Q: What is the target, and where does the binder sit?

A: It is a tail assembly chaperone, possibly just one domain. A 67-residue minibinder lies against a mostly helical site, with its first helix making most of the contacts.

Q: The target sequence is: MASFSLDNIRTAAEAKYGSTDIELGDDTIRLLNPLRLPKAKRTALSQLQDRMGGEDADQEELLSEAIRLVAEHPKAADKLLKEVGGDLAVLAEIFDRYGKGAQVGEASASAT

The starting binder is: DEKEELIAILRVIFNIQTRALRLMLRRVRRQGGSSAEARRAIRFLHRRLRRVSERHERQIREIEASD

Co-folded model of the target and the binder:
Amino acid sequence: MASFSLDNIRTAAEAKYGSTDIELGDDTIRLLNPLRLPKAKRTALSQLQDRMGGEDADQEELLSEAIRLVAEHPKAADKLLKEVGGDLAVLAEIFDRYGKGAQVGEASASAT
Amino acid sequence: DEKEELIAILRVIFNIQTRALRLMLRRVRRQGGSSAEARRAIRFLHRRLRRVSERHERQIREIEASD
Repeated sequence: MASFSLDNIRTAAEAKYGSTDIELGDDTIRLLNPLRLPKAKRTALSQLQDRMGGEDADQEELLSEAIRLVAEHPKAADKLLKEVGGDLAVLAEIFDRYGKGAQVGEASASAT
Repeated sequence: DEKEELIAILRVIFNIQTRALRLMLRRVRRQGGSSAEARRAIRFLHRRLRRVSERHERQIREIEASD
């Protein structure tokens, strides 16, 4: 069963508030635009940011946890995180791409 | 109120993003010493931090301007 009008509405919303998609083999790991995150996930991210301010915090682990929180499917994101292995340069690049995609506007889908 | 919630989550993402870049800066400074490669990497990371901040400020202004 297909609903083209609902799918068109979803497509337009995704164009405006697009996800960040990361290819991992045959899998695509979707990181949801911050403006589309449920309130519980937004709250968890804020608490995680507070934990990052602590001097005892494992920064690479917390950055990895942030990816899990914004992922559409957190368990699928675990495969990505295993491949990243805590590599800070890769984590920073993921967040750079994610931050660019968090910009409001249709241009984020066409940006290079 | 809804604007405030959106600005809050965007600020959290911004802080996490800049945190990752600042950790990379710290690593380059500790491992690279004063080499030319280290200085180039530091300039690159500072430039990226600046661009991220400018993008964030622009995004906040756009949200605050929207009615």

How is each mutation judged?

A: Structures and effects all come from prediction, with nothing measured in a lab. Each candidate mutates the best binder design so far and is compared with it.

Q: Would you expect R19H/R55I to loosen the binder's hold?

A: No, the predicted hold tightens, and both mutations carry forward. R19 only grazes the target, whereas histidine packs against target M52 and Q59 and hydrogen-bonds to the latter. I55 keeps target Q103 but leaves K100, perhaps easing repulsion between positive charges. Either mutation could be responsible.

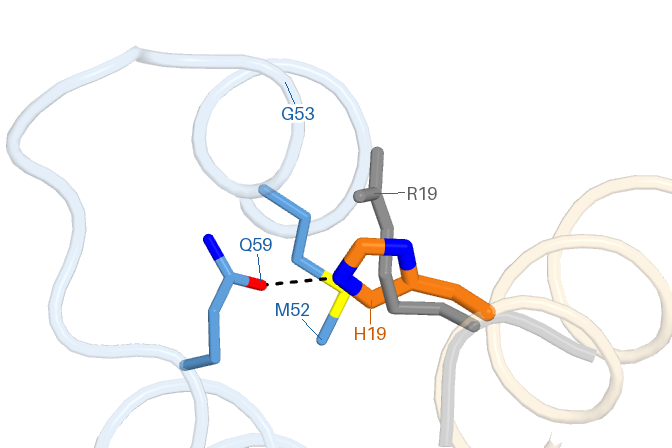
R19H near target M52, G53 and Q59, with the old side chain gray, the new orange and the target blue. Here and below, any dashes link polar atoms that lie close in one sampled model; some don't hold up in repeat predictions, and the text doesn't count them.

Q: Would R48K/R51L hurt how the binder sticks?

A: Likely no real effect, and neither is kept. Lysine preserves arginine's salt bridges to target E93 and D96, while position 51 has no steady contact either way.

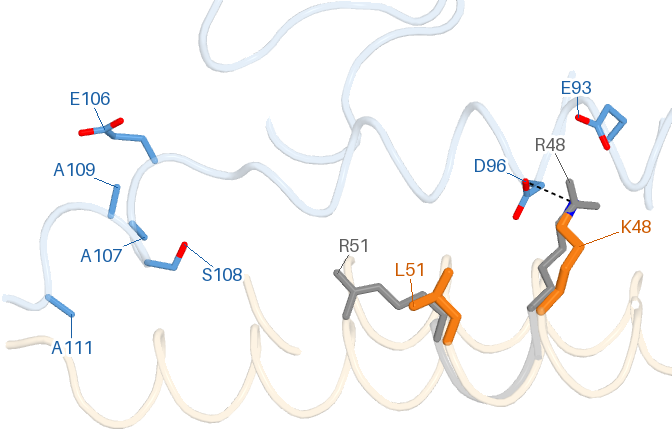
R48K/R51L with target E93 and D96.

Q: Is L6H/V12I/I13L deleterious to binding?

A: Yes, it is predicted to be, so it is dropped. H6 still touches target L35, I12 adds Q49 to valine's contacts with target L45 and S46, and L13 still meets target P34 and Y98. However, the pose shifts, and binder Q17 loses its hydrogen bonds to target D96.

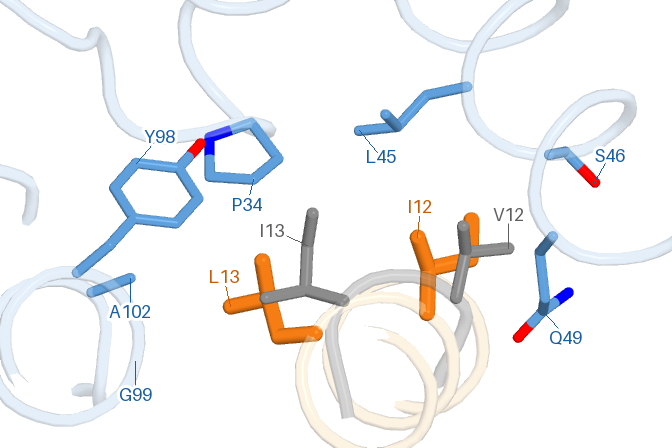
I13L and V12I with target P34, L45, Q49 and Y98.

Q: If we make L6H/V12I/L23A, do we lose affinity?

A: No, predicted affinity rises, making this the best design so far. I12 again reaches target Q49, and binder N15 hydrogen-bonds to it. The smaller A23 keeps target Q59 but releases L88. Comparison with the previous candidate suggests that I13L is harmful, L23A helpful, or both.

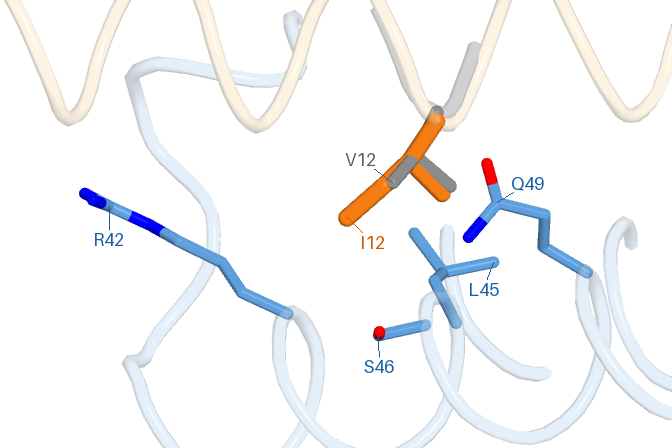
V12I with target R42, L45, S46 and Q49.

Q: Does F14Q/A20G strengthen binding?

A: No, modelled binding gets far weaker. Position 14 has no steady contact before or after, and position 20 only brushes target L63 and A92 as glycine, much as it does as alanine. Glycine may destabilize the helix, and binder I13 loses target F95 and Y98.

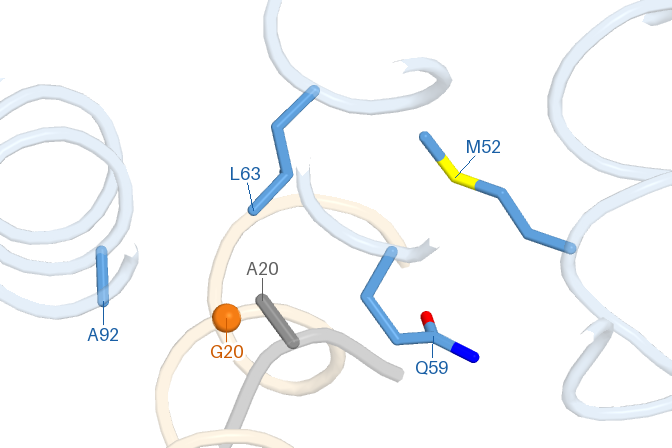
A20G with target M52, Q59, L63 and A92.

Q: Would you expect I13V/H19F to loosen the hold?

A: Yes, the predicted hold loosens greatly. The shorter V13 loses target F95. F19 trades target G53 for A57, Q59, L62 and L63, but binder I16 loses target Q49. Touching more residues need not mean fitting better.

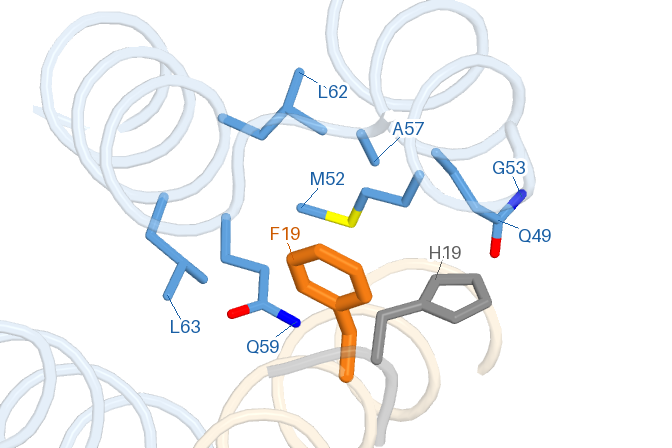
H19F with target M52, G53, Q59, L62 and L63.

Q: Would R48T/Q59F hurt binding?

A: Yes, it's predicted to hurt. Short, neutral threonine gives up the salt bridges to target E93 and D96, the likelier cause, since binder F59 packs on target Q103 as glutamine does.

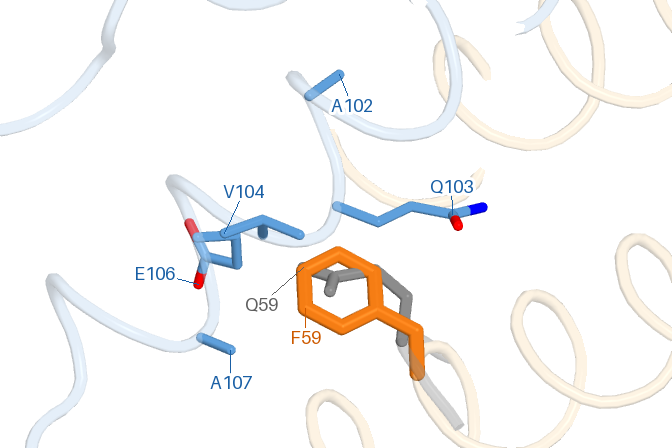
Binder Q59F with target A102, Q103 and V104.

Q: Is N15H/I55L deleterious?

A: Yes, according to the prediction. H15 still touches target Q49 but lacks asparagine's hydrogen bond. Where isoleucine rests against target K100 and Q103, L55 only skims Q103. Either loss could matter.

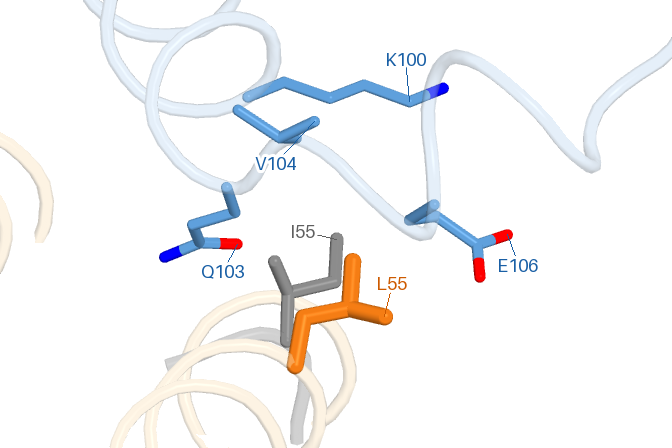
I55L with target K100 and Q103.

Q: If we make I12H/Q17R/A23S, do we lose affinity?

A: Yes, computed affinity falls sharply, even though R17 gains a salt bridge to target D96 and H12 a hydrogen bond to target Q49. S23 keeps target Q59. H12 loses target L45 and binder I13 loses target Y98, suggesting that the polar gains cannot replace hydrophobic packing.

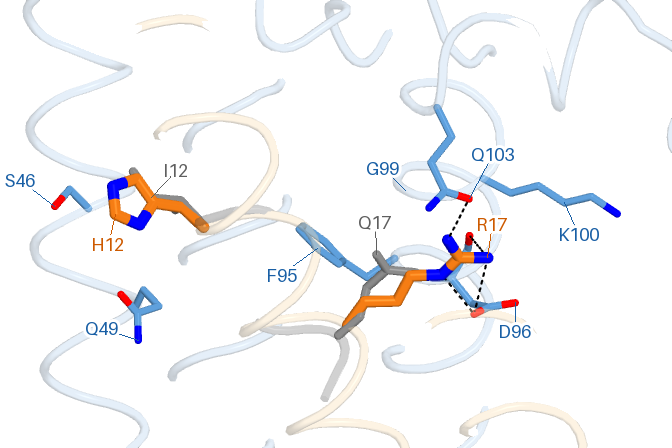
Q17R and I12H with target S46, Q49, F95 and D96.

Q: Does I9L/H19F/M24L strengthen binding?

A: No, predicted binding weakens. L9 retains target P34 and R42, and L24 retains target L88 and A89. F19 again reaches target L62 and L63, while binder I16 again loses target Q49. That repetition casts suspicion on phenylalanine without isolating it.

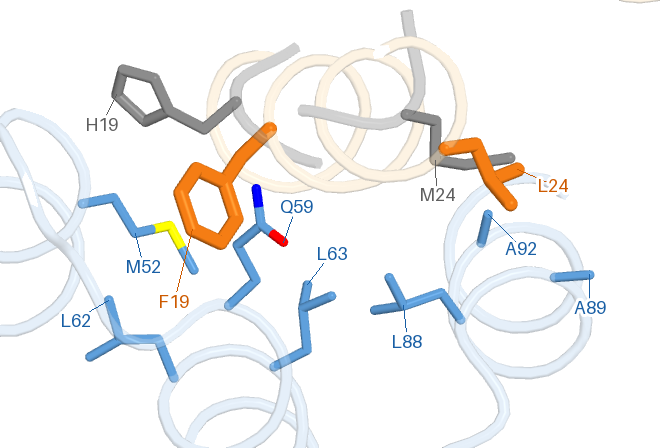
H19F and M24L with target M52, L62, L63, L88 and A89.

Q: Would you expect Q17L/I60V to loosen the hold?

A: No, the modelled hold tightens, and both join the best design so far. L17 gives up target F95 and the hydrogen bond to D96, packing instead against target A92 and D96. Position 60 has no steady contact, so leucine's nonpolar fit is the likelier, though unproven, explanation.

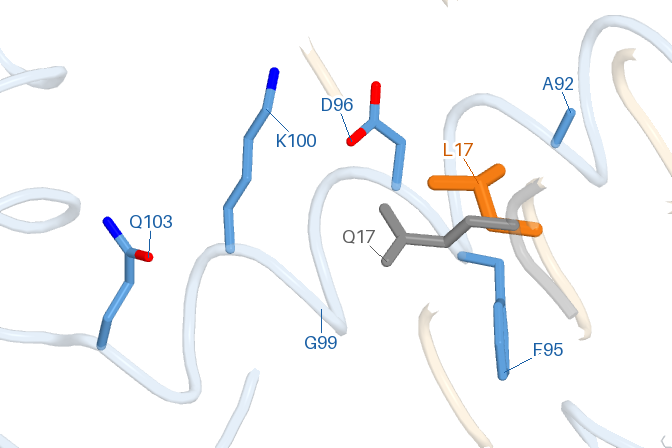
Q17L with target A92, F95 and D96.

Q: Would I12L/R27Q hurt binding?

A: Yes, it's predicted to hurt badly. Neutral Q27 loses the salt bridge to target E60. L12 keeps isoleucine's partners, but binder N15 loses its hydrogen bond to target Q49 and binder I13 loses target Y98. Both charge and shape may contribute.

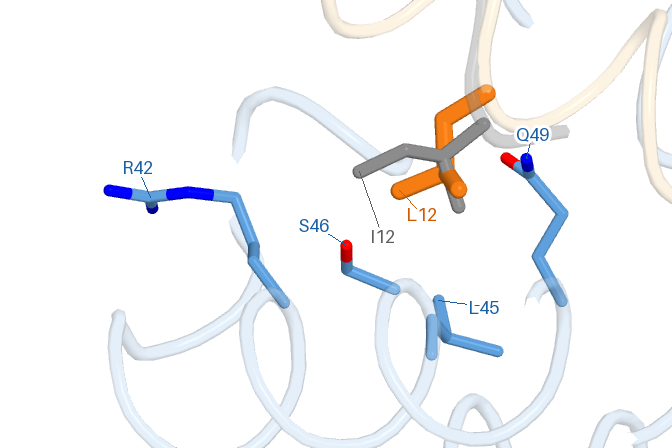
I12L with target R42, L45, S46 and Q49.

Q: Is L10M/M24F deleterious?

A: Yes, severely so in the prediction, which cannot place the binder reliably. Beforehand, L10 contacts target L35, and M24 contacts target L88 and A89. A rigid ring may not fit where flexible methionine does, but the new contacts are unknown.

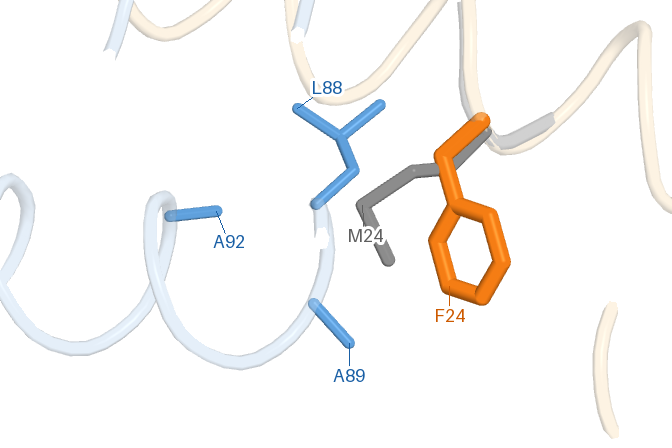
M24F laid onto the earlier design's pose, with target L88, A89 and A92.

Q: If we make R11N/I13W/R58H, do we lose affinity?

A: Yes, predicted affinity drops steeply, and the binder's position becomes uncertain. The two arginines have little or no target contact, whereas I13 nestles against target P34, F95 and Y98. Tryptophan plausibly overfills that space.

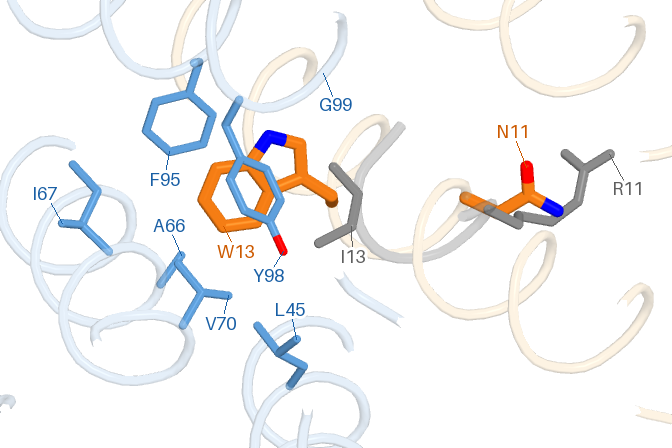
I13W and R11N with target L45, F95 and Y98.

Q: Does I12M/L17F strengthen binding?

A: No, modelled binding is much weaker, with no trustworthy arrangement. Methionine replaces a branched side chain against target L45, S46 and Q49, and phenylalanine adds bulk beside target A92 and D96. Either might disrupt the fit.

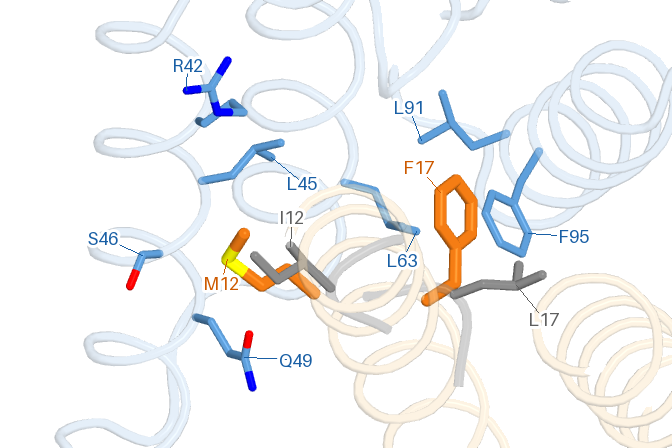
I12M/L17F with target L45, S46, Q49 and F95.

Q: Would you expect H6F/N15T to loosen the hold?

A: Yes, the predicted hold loosens. F6 keeps target L35 and adds V104, while T15 preserves the hydrogen bond to target Q49. These contacts do not explain the decline.

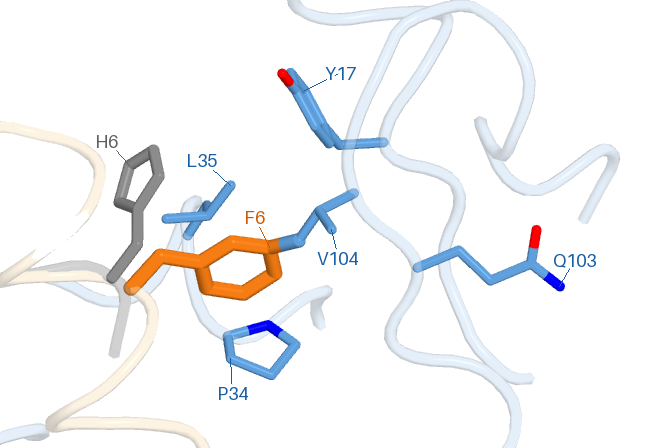
H6F with target P34, L35 and V104.

Q: Which design is best overall?

A: The one carrying L6H/V12I/Q17L/R19H/L23A/R55I/I60V, with a confidently modelled interface and far better predicted binding than the start.

Its sequence is: DEKEEHIAILRIIFNILTHALRAMLRRVRRQGGSSAEARRAIRFLHRRLRRVSEIHERQVREIEASD

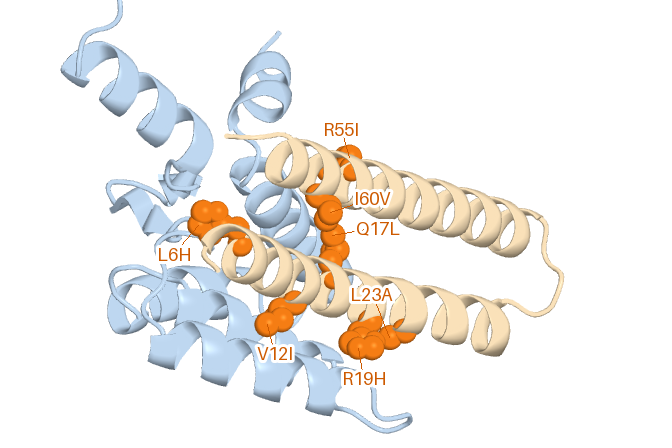
The final complex, with the target pale blue, the binder pale orange and side chains that differ from the start as orange spheres.

Q: What does this target want from a binder?

A: The predictions favor medium-sized hydrophobic side chains along the first helix: I12 against target L45, I13 against target P34, F95 and Y98, I16 against target M52 and F95, L17 against target A92, and M24 against target L88 and A89.

Around these, they favor binder N15 and H19 hydrogen-bonding to target Q49, a small A23, and I55 against target K100. They also favor positive charges facing the target's acids: R27 for target E60, and arginine or lysine at 48 for target E93 and D96.

They disfavor candidates with bulky aromatics at binder positions 13, 17, 19 or 24, glycine at 20, replacements for I12 or I13, or neutral residues at 27 or 48. Because the mutations come in groups, these individual preferences remain inferences.